A binder for this site on the polyhydroxyalkanoic acid system protein from Sphingomonadaceae has to cover a broad, oily surface of leucine, isoleucine, valine and methionine, with only scattered polar groups to help orient it. Many side chains are greasy enough for such a surface, so the problem is deciding which shapes belong where. All structures and outcomes here are computed, and none has been tested by experiment.

Target sequence: MATPTIIEIPHNLGRDEARRRMAAGIGKLASHIPGGAATVTHSWPSQDQLSLTVTTMGVEVPCTVDAQDTRLRVTLQLPAMLGLMSGPIKAIVQKQGERLLLDKKPDQTA

Starting minibinder, 63 residues: GPEAEEAASEALARRDPWARFFRMLFRAIILFVKVALRAMREGSPEALEKAIREFVREAEKLV

The predicted pose of the binder on its target:
Amino acid sequence: MATPTIIEIPHNLGRDEARRRMAAGIGKLASHIPGGAATVTHSWPSQDQLSLTVTTMGVEVPCTVDAQDTRLRVTLQLPAMLGLMSGPIKAIVQKQGERLLLDKKPDQTA
Amino acid sequence: GPEAEEAASEALARRDPWARFFRMLFRAIILFVKVALRAMREGSPEALEKAIREFVREAEKLV
């Protein structure tokens, strides 16, 4: 059995706001992928969990995105024979997710 | 007009970091599968190393 690749991306929104933005973001993409290279389907098995399947080149990659209080947990189900390469995709998704989702506006604590 | 509203809508979609995050995620998965399948067809340790380097190089463009 393949071990899932788990990526945790911080946010400072709280779970309910993260869920709302997650839903709005995926809705803006619908099922369209830039370049048309794949099919993506999605569903909501629970209020705070988005289930995605990316199908490309005959390979299905199930993915979940779970909204939590301070982070998103992204879980990729990569085929076992591809798992040796999971580090690079984890690193990129983590890095770019942090850059895109972590809003570093100045705090008002001063 | 309608042209200005369409342009504003596209700008808002590009400014939505959550939509951009999902786009990046999907493109990263697609790229990963592409280079991984090529490495599997070649079947050598050198092909795997090349695929990893290509993935890292190309994935930096997925912002």

The binder meets the target mainly through its second helix, with help from its third. Each variant is built from the best design so far and compared with it.

## Variant 1: F32->Y

In the binder's second helix, F32 rests against target L78, L82, M85 and I89. Adding a hydroxyl is predicted to be neutral, so the starting design stays. Tyrosine keeps those neighbors and hydrogen bonds to the backbone of L82 and M85, which may only repay the cost of taking the hydroxyl out of water.

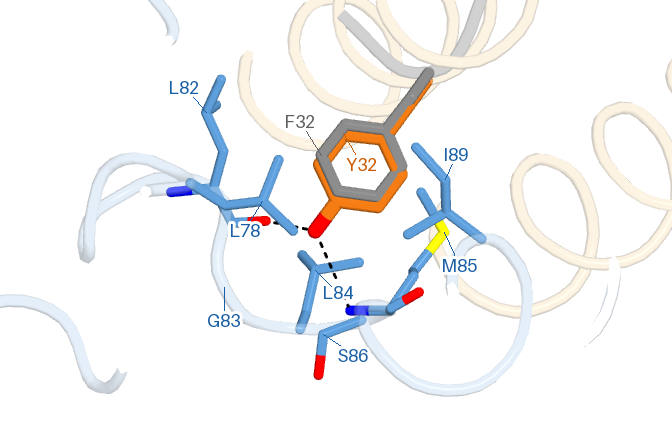
F32->Y near target L78, L82, M85 and I89, with the old side chain gray, the new one orange and target residues blue. Throughout, dashed lines are the polar contacts of just the one model drawn; the text goes by what most predictions agree on, which may be fewer bonds.

## Variant 2: A36->M

One turn along, binder A36 touches target L82 and M85. Methionine here comes out ahead in the prediction and is carried forward. Its partners are the same, so the longer, flexible side chain probably fills the space beside them more fully.

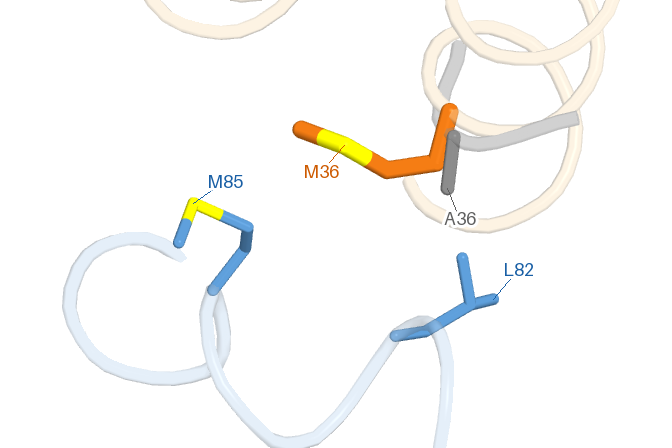
A36->M beside target L82 and M85.

## Variant 3: W18->K + F22->H

Early in the second helix, W18 lies among target L13, A18, R21, M22, L72 and L101, while F22 meets target M22, G25, I26, L50 and L52. The double mutation ranks far worse and is dropped. The model cannot place this binder reliably. Putting polar groups into oily surroundings is a likely cause, though the two mutations cannot be judged separately.

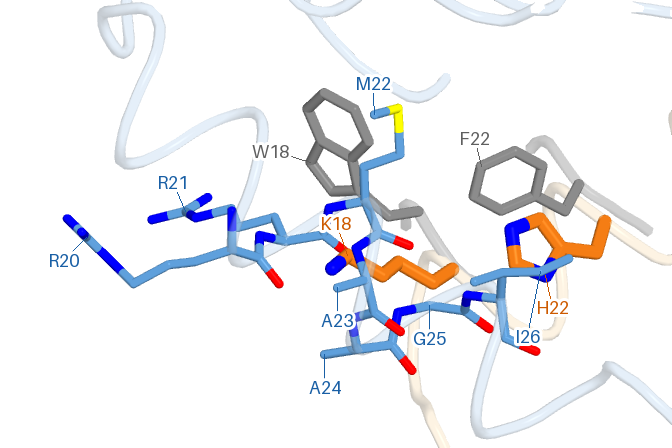
W18->K + F22->H laid onto the earlier design's pose, near target R21, M22, G25 and I26.

## Variant 4: F22->E + I29->V + F55->M

Binder F22 occupies the patch around target M22 and I26, and binder I29 touches target V54, V61 and L76. From the third helix, F55 covers target P88, I89 and I92. By the model, this variant is far less likely to bind, and it is set aside. No dependable structure emerges. Burying glutamate's charge is a plausible culprit, but the other mutations may contribute.

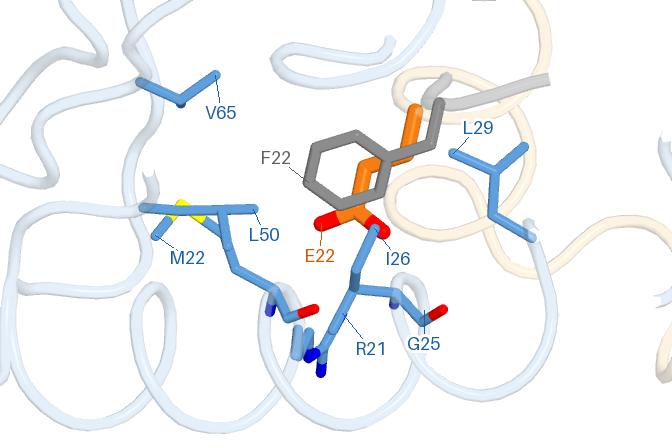
F22->E among target M22, G25, I26 and L50.

## Variant 5: A19->S + I29->N + L37->A

Along the second helix, A19 touches target G25, I29 meets target V54, V61 and L76, and L37 reaches target V59. Together the mutations are predicted to destabilize the complex, and none is kept.

Binder S19 hydrogen bonds to the G25 backbone, but N29 retains only V54, and A37 touches target M57 instead of V59. The salt bridge from binder D16 to target K28 also disappears. The combined losses seem to outweigh the new bond.

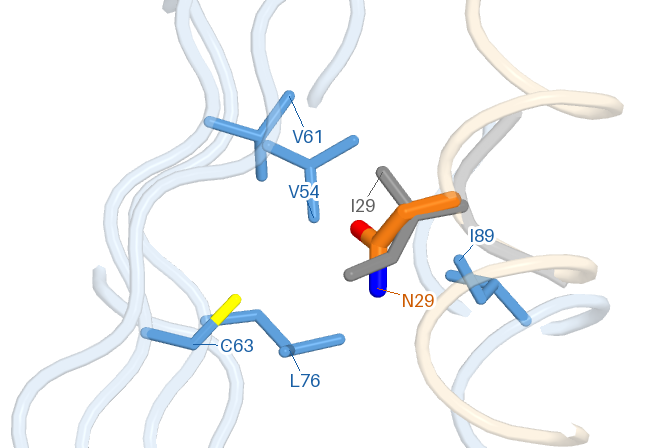
I29->N near target V54, V61 and L76.

## Variant 6: F32->A

The ring of binder F32 now contacts target L78, M85 and I89. Cutting it back to alanine ranks better, giving a new best design so far.

A32 still touches M85 and I89, and contacts shift elsewhere. Binder F21, V33 and L37 pick up target V93, L82 and M57 respectively, while binder I29, L37 and L48 lose target L76, V59 and M85. Removing the ring may let the helix settle more comfortably.

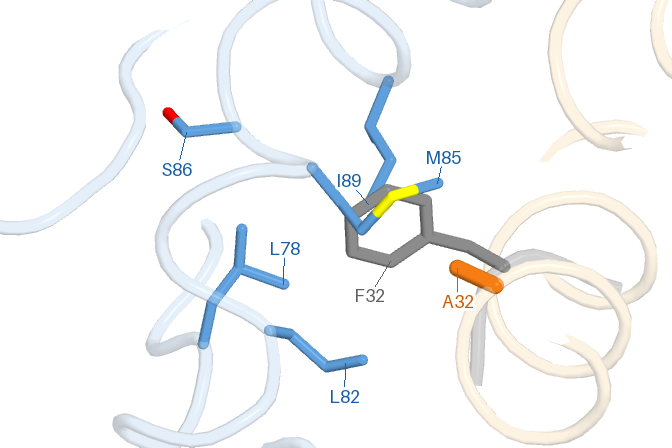
F32->A facing target L78, M85 and I89.

## Variant 7: F22->V

Binder F22 spans target M22, G25, I26, L50 and L52. Valine in its place is predicted to be deleterious, so phenylalanine stays. The smaller side chain reaches only target I26 and L29, suggesting that this pocket needs reach as well as hydrophobicity.

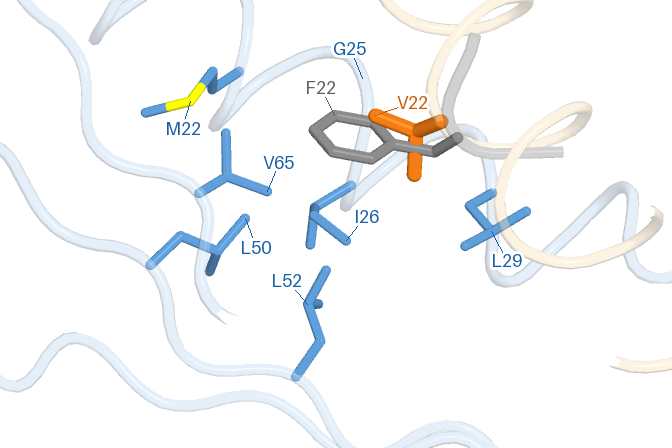
F22->V with target M22, I26, L29 and L50.

## Variant 8: L25->K + F26->Y

Midway along the second helix, L25 leans on target V93, and F26 on target I26, L29, V40, L52 and V54. This pair comes out far behind in the prediction and is discarded. With no trustworthy placement, there are no new contacts to inspect. A buried lysine charge, a crowded tyrosine hydroxyl or both could be responsible.

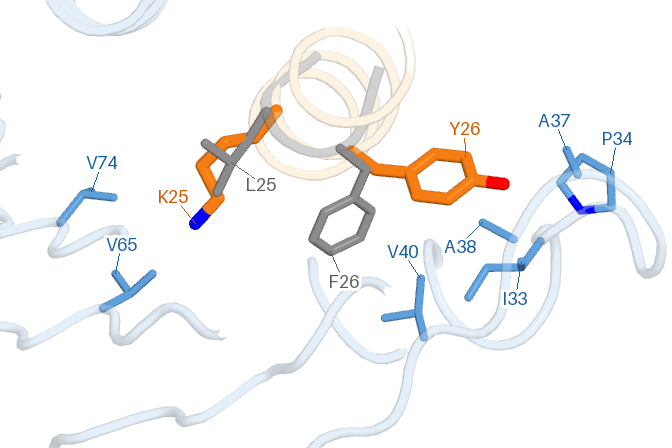
L25->K + F26->Y with target I33, V40, V65 and V74.

## Variant 9: F22->W

Tryptophan enlarges the binder ring that sits against target M22, G25, I26, L50 and L52. The variant ranks worse and is not kept. W22 adds target L29 and V65 but loses L52, and binder A32 parts from target M85. Since valine also falls behind, the pocket appears to favor phenylalanine's particular size and shape.

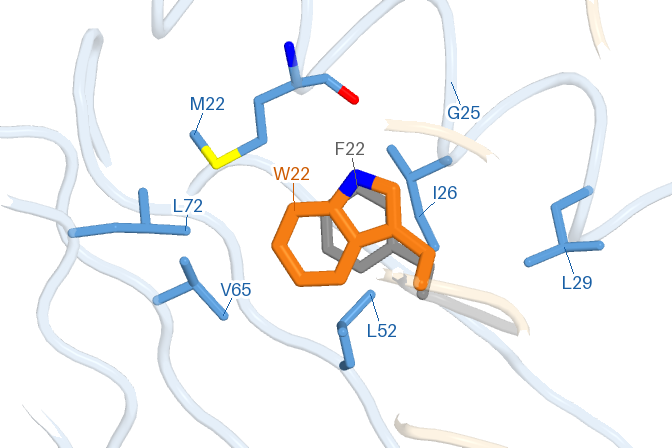
F22->W among target M22, I26, L29 and V65.

## Variant 10: A19->Y + F26->V

Binder A19 touches target G25, while binder F26 contacts target I26, L29, V40, L52 and V54. Enlarging one and shrinking the other is predicted to stabilize the complex, and both mutations are carried forward.

Y19 lies against target K28 and L29, V26 keeps V40 and V54, and binder F22 loses target L52. Bulk may be better accommodated at position 19, where the ring takes over contact with L29, but either mutation could account for the gain.

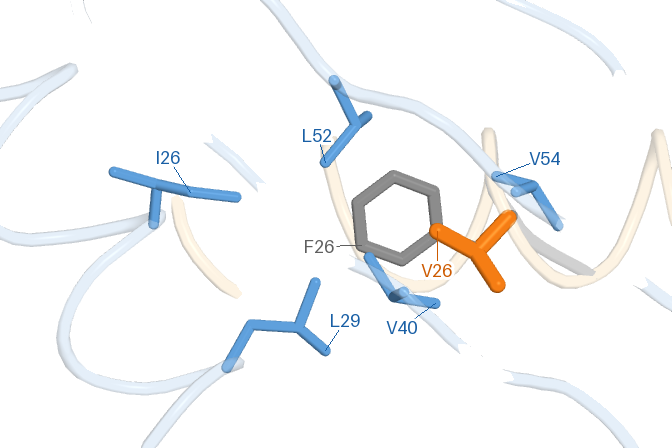
F26->V near target I26, L29, V40 and V54.

## Variant 11: V33->T + V35->K + L48->E

Binder V33 touches target T56, M57, V59 and L82, while V35 only grazes target M85. In the third helix, L48 meets target L84. The more polar trio is more likely to bind, by the model, and is adopted.

T33 loses L82 but keeps its other partners, and K35 and E48 keep their predecessors' contacts. Binder L12 and I52 gain target K28 and M85 respectively, while binder M24 loses target Q96. These sites may be exposed enough to accept polar groups, but the contacts do not clearly explain the improvement.

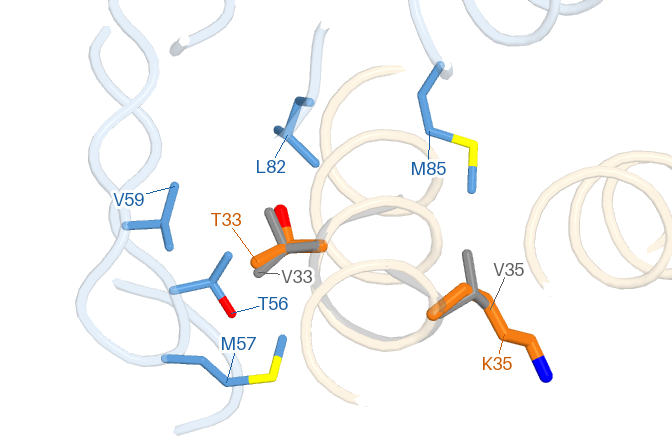
V33->T + V35->K near target T56, M57, V59 and M85.

## Variant 12: A32->M

Binder A32 sits against target M85 and I89. Methionine comes out behind in the prediction, so alanine remains. M32 also reaches target L78 and L82, but among other shifts, binder L12, P17 and L25 lose target K28, L100 and L76 respectively. As with the aromatic rings, bulk here may alter how the whole helix sits.

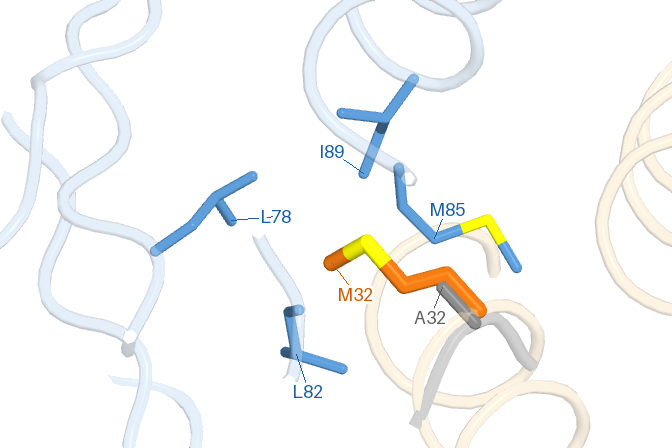
A32->M among target L78, L82, M85 and I89.

## Variant 13: I29->G

Binder I29 contacts target V54 and V61. Removing its side chain is predicted to be neutral, and isoleucine is retained. Glycine just brushes target T56, while binder M24 regains target Q96 and binder L25 loses target L76. Although glycine usually weakens helices, the model tolerates it, suggesting that this side chain contributes little.

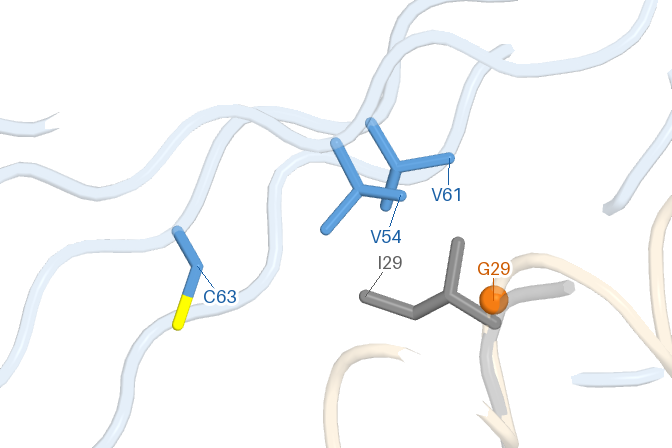
I29->G beside target V54, V61 and C63.

## Variant 14: V56->W

On the binder's third helix, V56 makes only glancing contact with target P88. Tryptophan ranks about the same and is not adopted. It covers target P88, A91 and I92, so added contact at this apparently peripheral spot brings no clear reward.

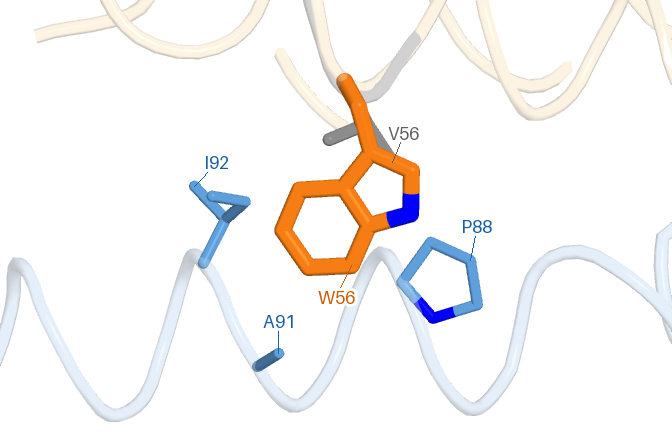
V56->W alongside target P88, A91 and I92.

## Variant 15: R23->Y

R23, in the binder's second helix, scarcely reaches target L29. The switch to tyrosine is predicted to be deleterious, and arginine stays. The ring contacts target L29 and P34, binder A13 replaces L12 against target K28, and binder M24 regains target Q96. These contacts offer no obvious reason for the decline.

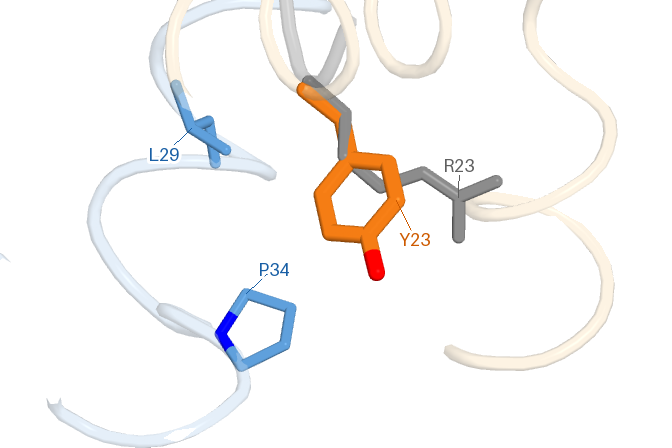
R23->Y next to target L29 and P34.

## Variant 16: E60->Q

Near the end of the binder's third helix, E60 forms a salt bridge with target K95. Glutamine leaves the prediction essentially unchanged, so glutamate remains. Q60 loses the bridge and only skims target I92 and Q96. Water may compete well enough for these charges that pairing them adds little.

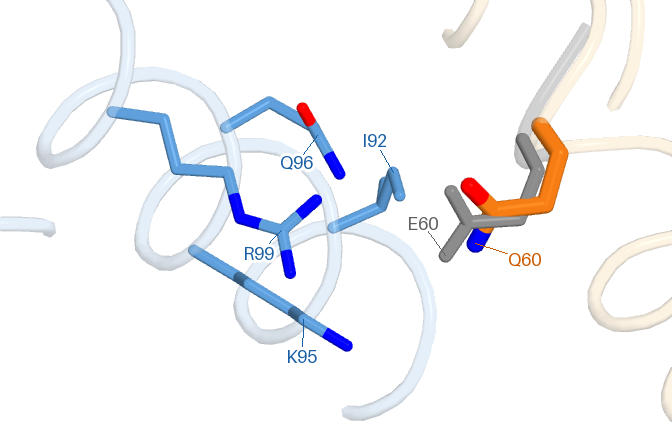
E60->Q near target I92, K95 and Q96.

## The best design and what the target favors

Variant 11 is the best overall and ranks far better than the start. It carries A19->Y + F26->V + F32->A + V33->T + V35->K + A36->M + L48->E.

Final sequence: GPEAEEAASEALARRDPWYRFFRMLVRAIILATKKMLRAMREGSPEAEEKAIREFVREAEKLV

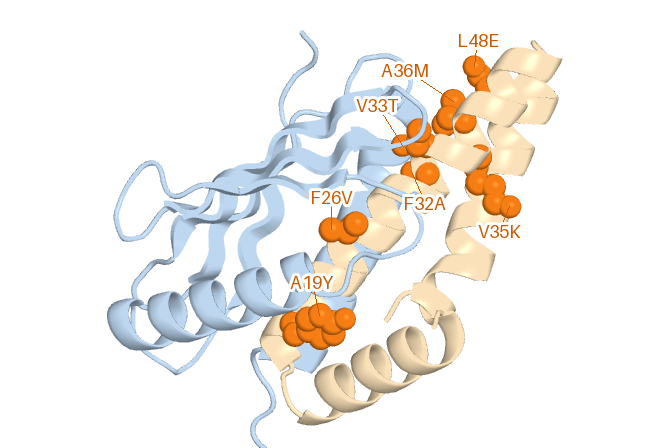
The final complex, with the target pale blue, the binder pale orange and side chains that differ from the start as orange spheres.

The predictions favor a long hydrophobic face on the binder's second helix. W18, F21 and F22 form an aromatic cluster at one end, L25 continues the stripe, and M36 meets target L82 and M85 at the other end, supported by F55 from the third helix. The clearest preferences, each isolated by single mutations, are phenylalanine over valine or tryptophan at binder position 22, alanine over bulkier residues at 32, and methionine over alanine at 36. Binder Y19 with V26 is favored as a pair, and T33, K35 and E48 as a group.

The predictions argue against tyrosine at 23, and most strongly against combinations that put charged or polar residues into binder positions 18, 22, 25 and 26. They are largely indifferent to losing the side chain at 29, adding bulk at 56 or removing the salt bridge at 60. On this surface, they favor matching each side chain to the available space over simply adding contacts.